# Editing a minibinder against a PIN-like protein

A glutamate sits on a loop beside a patch of nonpolar side chains, placing a negative charge at the edge of a greasy surface. This is the site on our target, a DUF5615 family PIN-like protein from Caldilineaceae.

Target sequence: MGPRFLLDEHVNPAIQRQLQRRSLDLMVRRVGETGAPPKGTPDPELLAWAETERFVLVSEDRSTLPDCLRARLDGGGHSYGILWIRPGTTVGRLIEELFLIWQVCEEDEFRDRGIYIPL

Starting binder: KIMTREQLKKGLEEAEKLIKKLKEELKKAGGEEAKQIKEDIKAMKKVRDKLKEMIENYDGIELEEVLEALEEAAGDAAGSREFKRLLWVLRLQ

In silico complex, binder last:
């Protein structure tokens, strides 16, 4: 199964819609939507929710999130990972990259780490 | 980006893994599915052999040169999931 994406609250909502149009099997949620963490959820709670619900977090680079991930790992917790959106990435480029990742990566591909996308 | 010999070896390992997976899938497949899997295996073997050549003749190579050569070797199969996975692994290096 491909990765399940949780889009940070600042990510353009069109990305969710476009990914869902490309495949009904692709799981994507946005922070703030029903069934996902509300906007403003503290980073430690966001990471805990994402691990429990098996989501890779897709986010713009946030100052505290990397430290929270490290603290979680130091405490024995885990993560399905973080995909950091490179500054200047267009909506179209991000859609294409996320769809490719879903197609070719395993659900746990980004376990306990973060990478910048697009590659 | 200049690929190292070890990064190319990781790509070769992935190509061999993908070929093995395709061969296992072929055992379960019939008809058109089997034909497609056979073509994908053939293409991935060409890609694997190209990677072996790059490793054996290694003298520094740009990532983009690697990707272009592998796309050429894959030919019509460059759109396959397995080939796209291999390119992803190489870019991730």
């Amino acid at each position: 199964m491909g990765p399940r994406f949780l889009l940070d609250e600042h990510v353009n909502p069109a990305i969710q819609r476009q990914l869902q149009r490309r495949s009904l099997d692709l799981m994507v949620r946005r922070v703030g939507e029903t069934g996902a963490p509300p906007k403003g959820t503290p980073d430690p709670e966001l990471l805990a929710w994402a691990e429990t619900e098996r989501f890779v977090l897709v986010s713009e680079d946030r100052s505290t999130l990397p430290d929270c991930l490290r603290a979680r790992l130091d405490g024995g917790g885990h993560s399905y990972g973080i995909l950091w959106i490179r500054p200047g990435t267009t909506v179209g480029r991000l859609i294409e990259e996320l769809f490719l990742i879903w197609q070719v990566c395993e659900e746990d591909e980004f376990r306990d780490r973060g990478i910048y996308i697009p590659l | 980006k200049i690929m190292t010999r070890e990064q190319l070896k990781k790509g070769l390992e992935e190509a061999e893994k993908l070929i093995k997976k395709l061969k296992e899938e072929l055992k379960k497949a019939g008809g058109e599915e089997a034909k497609q899997i056979k073509e994908d295996i053939k293409a991935m073997k060409k890609v694997r052999d190209k990677l072996k050549e790059m490793i054996e003749n290694y003298d520094g190579i740009e990532l983009e040169e690697v990707l272009e050569a592998l796309e050429e070797a894959a030919g019509d199969a460059a759109g396959s999931r397995e080939f796209k996975r291999l390119l992803w692994v190489l870019r991730l290096q």

All structures and binding effects here come from computation, not experiment.

The binder has 93 residues, so any higher number belongs to the target. It meets the site through R81, K84, R85, W88, R91 and L92 on its fourth helix, with R85 facing that glutamate, E109. Each design is made from the best one so far, called the parent, and compared with it.

## 1. K84I

Q: Binder K84 rests against target L100. What happens with a nonpolar replacement, K84I?

A: Computed binding goes down sharply, and the model cannot place the binder reliably. Isoleucine branches near the backbone and may fit poorly where lysine's flexible chain lies.

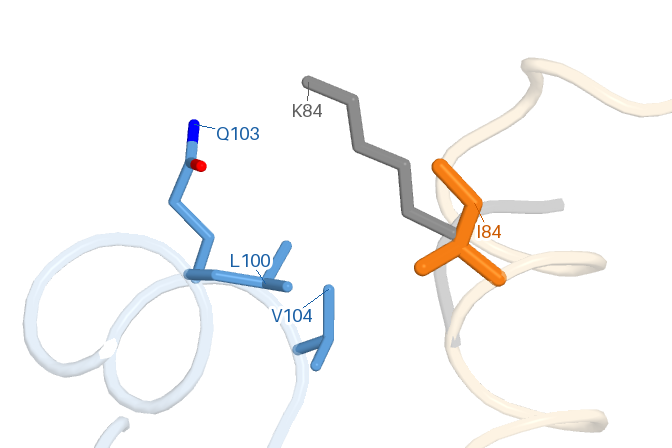
K84I near target L100, Q103 and V104, with the old side chain gray, the new one orange and target residues blue. In every panel, a dashed line is a polar contact in that particular model; the text counts only contacts that most of the models share.

## 2. K84A, R85K, W88Y

Q: Binder K84 touches L100. R85 touches V104, hydrogen-bonds to its backbone and forms a salt bridge with E109. W88 covers I101, V104, C105, F110, I115 and L119. How do K84A, R85K and W88Y fare together?

A: They come out behind in the prediction. A84 grazes L100 and V104, while K85 keeps the salt bridge and packing but loses the backbone bond. Y88 hydrogen-bonds to E97 and touches L100, I101, C105 and L119. No single edit can be blamed.

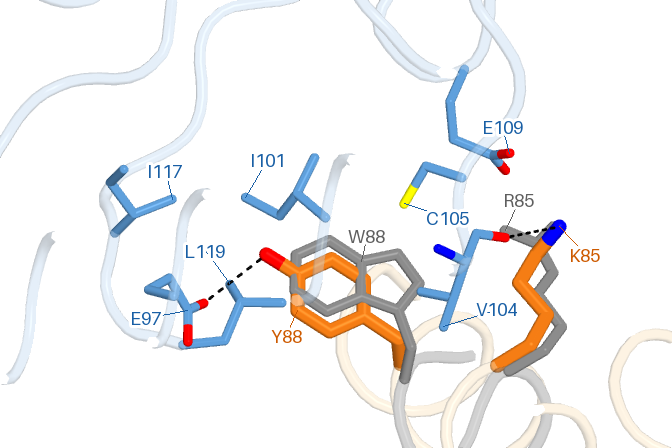
W88Y and R85K among target E97, I101, V104, C105, E109 and L119.

## 3. R85K

Q: Binder R85 engages target V104 and E109. What does R85K, which preserves the charge, do alone?

A: The design is far less likely to bind, by the model, and its placement is uncertain. Arginine's broad guanidinium group may reach both partners in a way lysine's amine cannot. Design 2 contains this edit yet loses less, so context seems to matter.

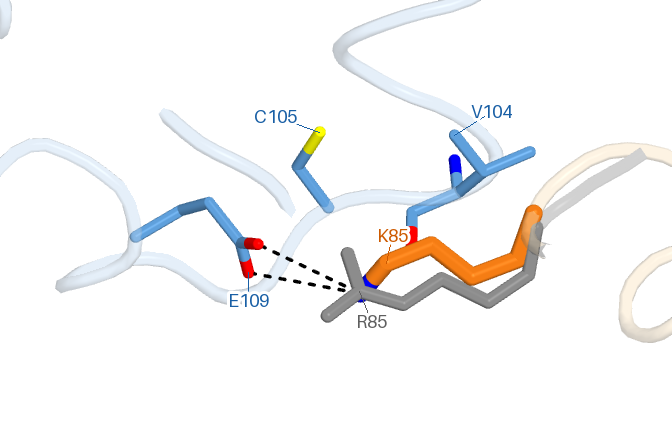
R85K beside target V104, C105 and E109.

## 4. K23E

Q: Binder K23, on the first helix, has no lasting contact with the target. What follows from reversing its charge with K23E?

A: Computed binding goes up, and this design becomes the parent. E23 makes no consistent target contact either, so the interface contacts do not explain the gain.

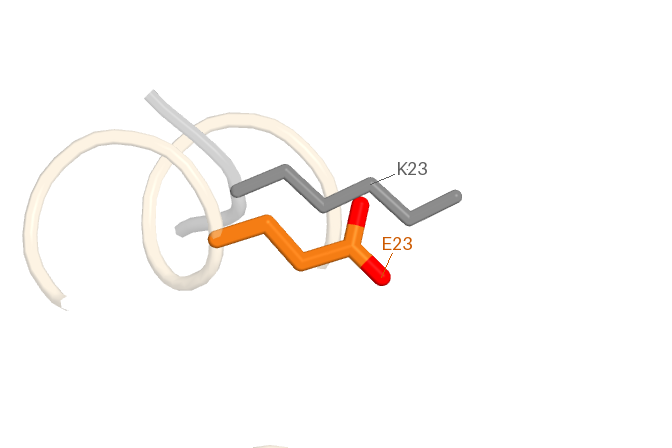
K23E, with no target residue near enough to draw.

## 5. R85V

Q: Binder R85 lies against nonpolar V104 as well as pairing with E109. How does R85V do?

A: It comes out far behind in the prediction, without a dependable bound arrangement. Valine's side chain can form neither a hydrogen bond nor a salt bridge, which probably explains the loss.

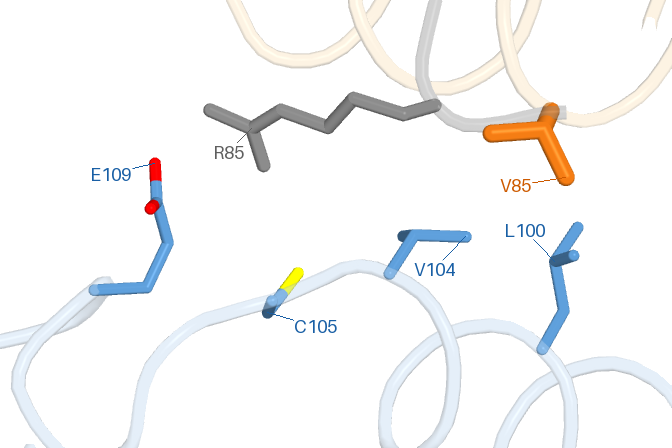
R85V near target L100, V104, C105 and E109.

## 6. R85H

Q: R85H puts a polar ring where binder R85 meets V104 and E109. Which way does the prediction move?

A: Computed binding drops steeply, and no clear pose emerges. Histidine is shorter and mostly uncharged at neutral pH, so it likely cannot span both partners.

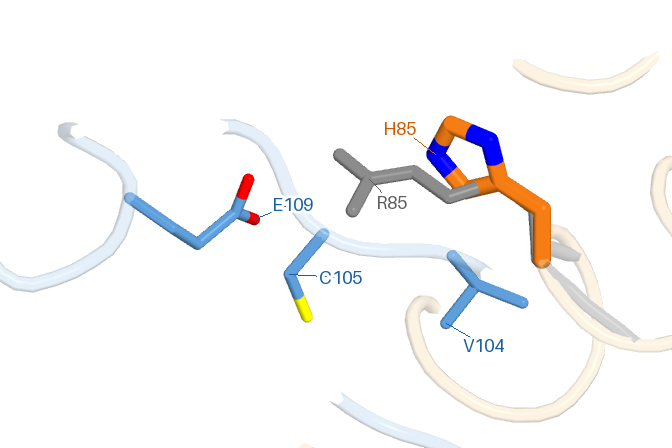
R85H laid onto the parent's pose, beside target V104, C105 and E109.

## 7. R81A, K84I, R85K

Q: In this parent, binder R81 bonds to the Q103 backbone and touches V104. K84 meets L100, and R85 holds V104 and E109. What about R81A, K84I and R85K?

A: By the model, binding is much less likely, and the binder's position is unresolved. K84I and R85K each hurt alone, so the share of R81A is unknown.

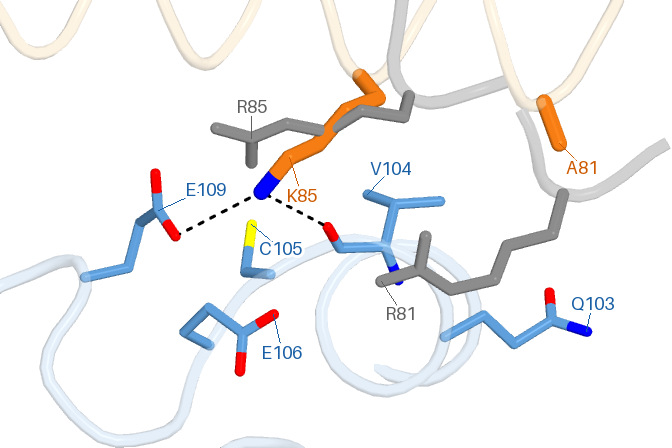
R85K and R81A near target Q103, V104, E106 and E109.

## 8. K84R, R85W, L92T

Q: Binder K84 touches L100, R85 meets V104 and E109, and L92 leans on L119. What do K84R, R85W and L92T bring?

A: The design falls far behind in the prediction, with no trustworthy placement. Losing arginine's charge at 85 is a plausible cause, though the edits are not separated.

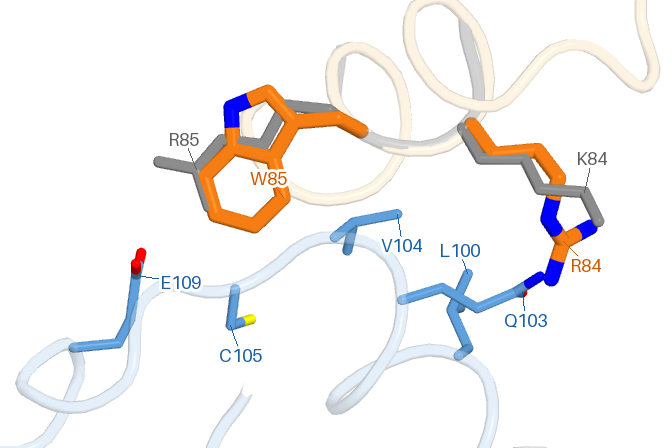
R85W and K84R overlaid on the parent's pose, near target L100, V104 and E109.

## 9. K84D, R85Q, R91E

Q: K84D, R85Q and R91E replace positive binder residues that touch L100, the V104 and E109 pair, and L119, respectively. How does a more acidic helix fare?

A: Computed binding goes far down, and the model settles on no pose. The salt bridge is no longer possible, and the added acids may repel the target's loop glutamates.

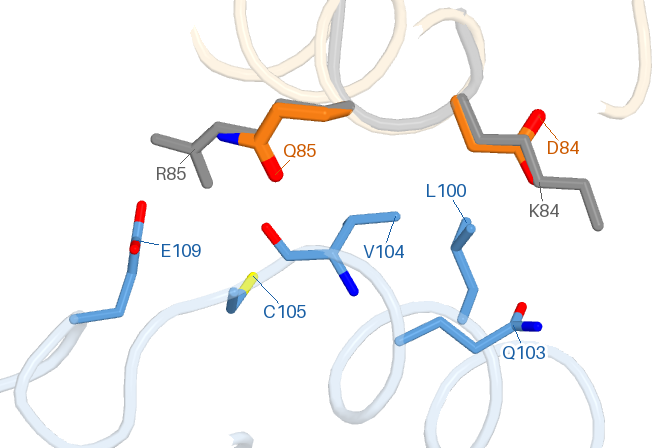
R85Q and K84D set onto the parent's pose, near target L100, V104 and E109.

## 10. R81M, R85T, R91Y

Q: Binder R81 contacts Q103 and V104, R85 contacts V104 and E109, and R91 contacts L119. What if R81M, R85T and R91Y make all three neutral?

A: The design is much less likely to bind, by the model, and the binder shifts. M81 and T85 only brush L100, while Y91 hydrogen-bonds to R113 and lies against R113, I115 and L119. Binder L87 gains L119 and W88 gains E97, but K84 and L92 lose their contacts. The new interactions apparently do not repay what is lost.

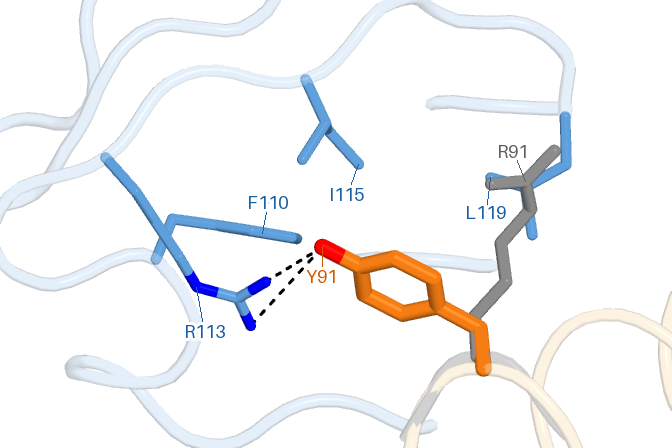
R91Y by target F110, R113, I115 and L119, with the old binder laid onto the new pose.

## 11. K84N

Q: Binder K84 lies along target L100. What does a shorter, neutral side chain do in K84N?

A: It comes out behind in the prediction. N84 still touches L100, so the contacts alone give no reason. Asparagine may offer less nonpolar surface or suit the helix less well.

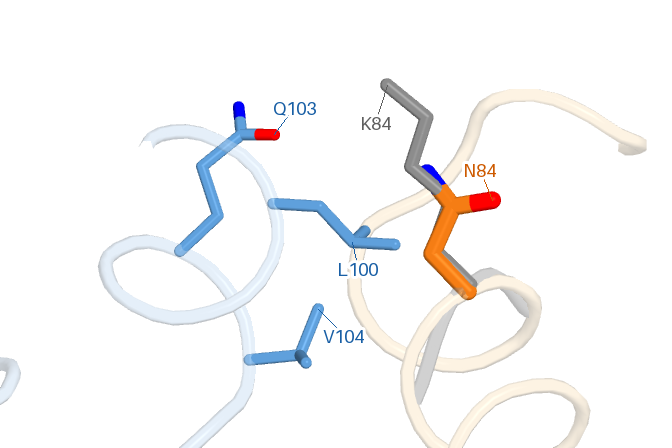
K84N beside target L100, Q103 and V104.

## 12. R85A

Q: Alanine is small and favors helices. What happens when R85A puts it in place of the arginine that meets V104 and E109?

A: There is a large fall in computed binding, and the pose becomes uncertain. A methyl group presumably cannot stand in for arginine's reach and polar bonds.

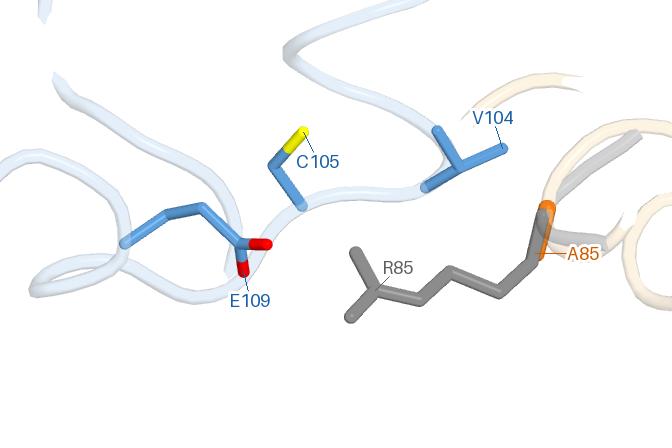
R85A superimposed on the parent's pose, near target V104, C105 and E109.

## 13. L67I, S80N, R85K

Q: Binder L67, in the third helix, and S80, in a loop, lack regular target contacts, while R85 engages V104 and E109. How do L67I, S80N and R85K combine?

A: They land far behind in the prediction, with no reliable complex. This resembles R85K alone, and the other edits provide no evident rescue.

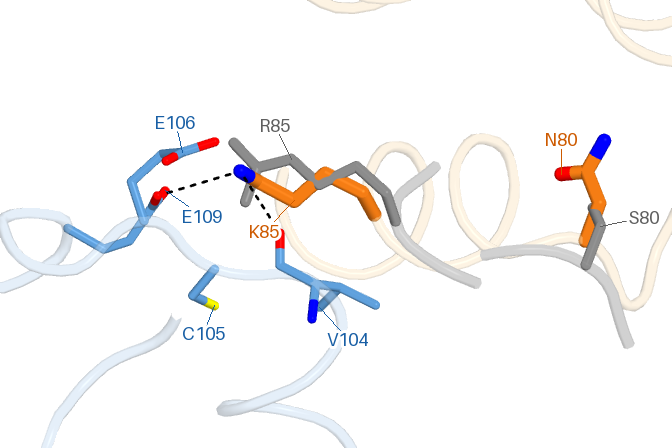
R85K and S80N with target V104, C105, E106 and E109.

## 14. R81H

Q: Binder R81 bonds to the Q103 backbone and touches V104. What is the effect of R81H?

A: Computed binding goes down a long way. Yet H81 keeps both interactions, so they do not account for the result. Lost charge or reach might contribute.

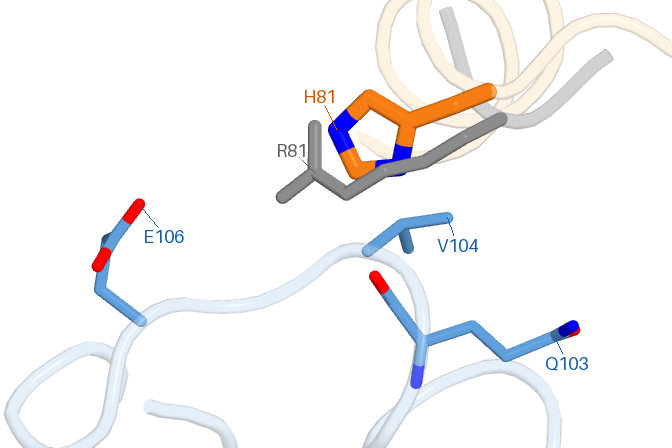
R81H next to target Q103, V104 and E106.

## 15. R81N, R85F, L92E

Q: Binder R81 meets Q103 and V104, R85 meets V104 and E109, and L92 meets L119. Where do R81N, R85F and L92E lead?

A: Binding becomes far less likely by the model, which finds no convincing placement. Phenylalanine cannot pair with E109, and glutamate may sit badly beside L119, but neither effect is isolated.

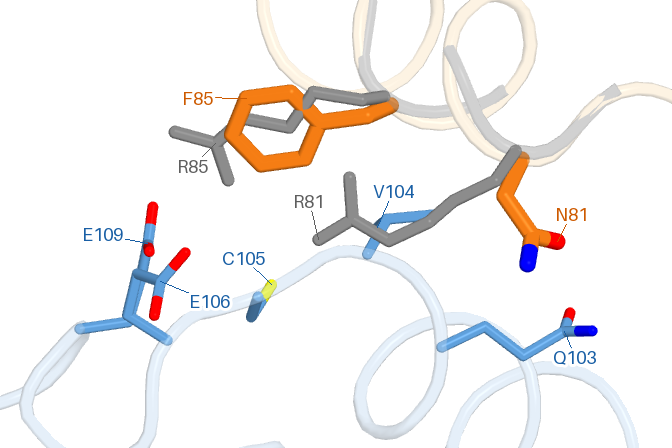
R81N and R85F laid onto the parent's pose, near target Q103, V104 and E109.

## 16. W88V

Q: Binder W88 spreads across I101, V104, C105, F110, I115 and L119. What does the much smaller side chain of W88V do?

A: It comes out ahead in the prediction, so the parent now carries K23E and W88V. V88 touches L100, V104 and L119. One helical turn along, binder L92 gains contact with E109 and F110, plus a backbone hydrogen bond to R113. Removing the bulky ring probably lets this end of the helix settle closer.

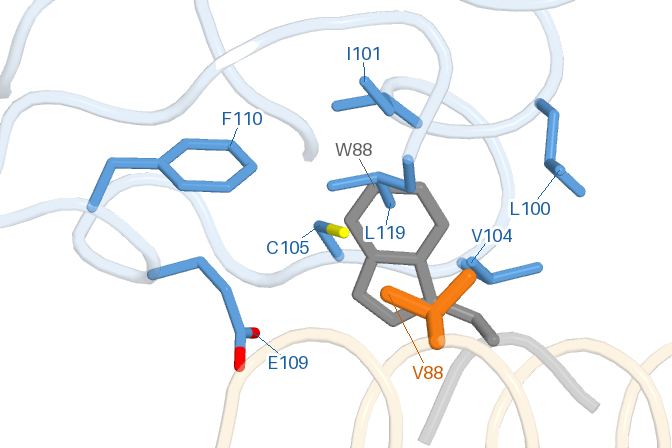
W88V amid target L100, I101, V104, C105, F110 and L119.

## 17. R91M

Q: Binder R91 rests on nonpolar L119. How does the uncharged chain of R91M compare?

A: Computed binding goes down, although M91 still touches L119. The contacts leave this unexplained, but a positive charge may be useful here.

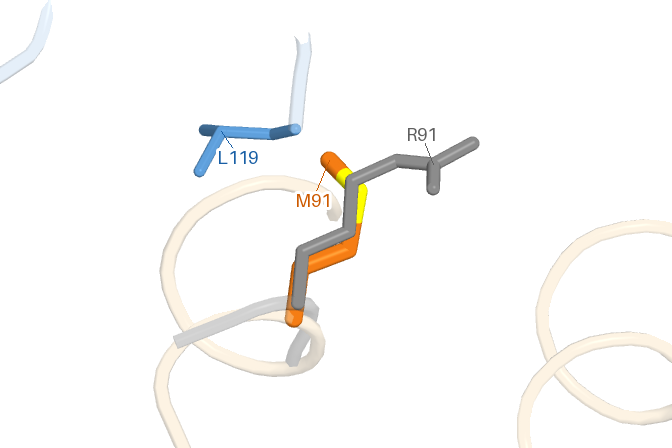
R91M beside target L119.

## 18. R81K, L87V, R91K

Q: Binder R81 bonds to the Q103 backbone, L87 has no persistent target contact, and R91 touches L119. What comes of R81K, L87V and R91K?

A: The design is more likely to bind, by the model, and all three edits enter the parent. K81 only skims Q103 and V104, V87 stays off the interface, and K91 keeps L119. Both positive charges survive, but the contacts do not explain the gain, and no single edit earns the credit.

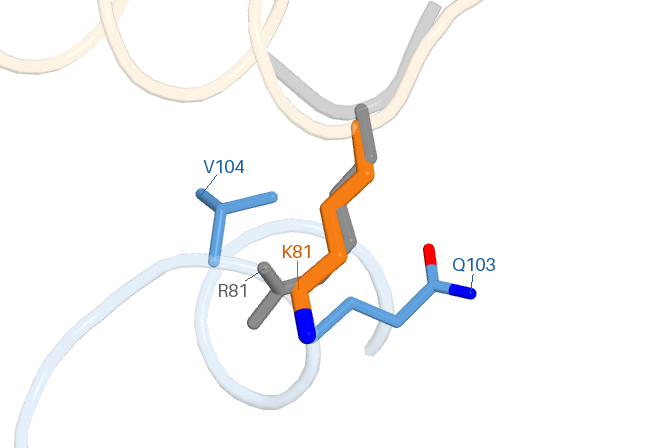
R81K near target Q103 and V104.

## 19. K81R, R85K, K91R

Q: Binder K81 skims Q103 and V104, R85 holds V104 and E109, and K91 touches L119. What if K81R, R85K and K91R exchange lysines and arginines?

A: The design comes out far behind in the prediction, and the parent stays. R81 regains its bond to Q103, and R91 touches L119. K85 retains the salt bridge and V104 contact but loses the backbone bond. Given design 3, R85K is the likeliest cause.

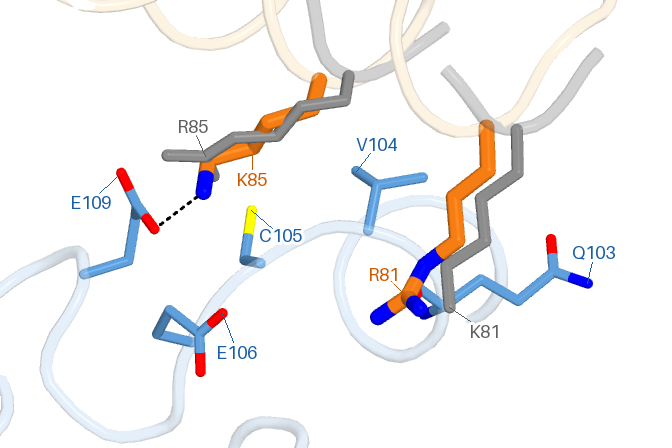
R85K and K81R by target Q103, V104, E106 and E109.

## What this target wants from a binder

Design 18 is the best overall, far ahead of the start in the prediction and with a confidently modelled interface. It carries K23E, R81K, L87V, W88V and R91K.

Final binder: KIMTREQLKKGLEEAEKLIKKLEEELKKAGGEEAKQIKEDIKAMKKVRDKLKEMIENYDGIELEEVLEALEEAAGDAAGSKEFKRLVVVLKLQ

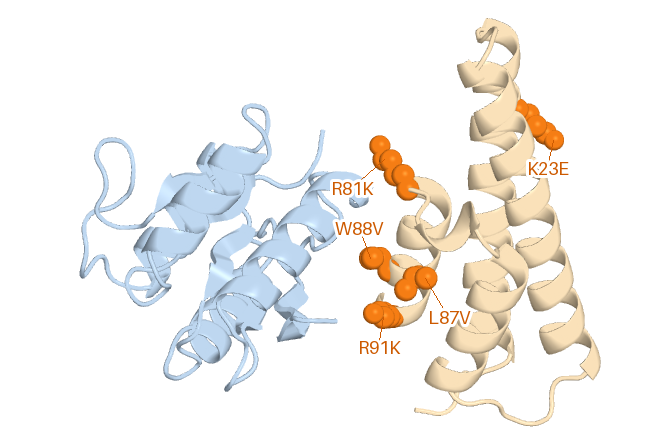
The final complex, with the target pale blue, the binder pale orange and side chains that differ from the start as orange spheres.

Above all, the predictions favor arginine at binder position 85, where it reaches both the V104 backbone and E109. Every design that replaces it falls behind, even with lysine, so charge alone appears insufficient.

They also favor a compact nonpolar side chain at 88. Valine meets target V104 and L119 and seems to let L92 nestle against E109, F110 and I115, with a backbone bond to R113. At 84, lysine against L100 does better than isoleucine or asparagine. Long, positive side chains appear to suit 91, beside L119, and 81, where the bond to Q103 is dispensable in the best design.

The predictions argue against stripping positive charge from this helix face, and against assuming that the side chain with the widest contacts is the best fit.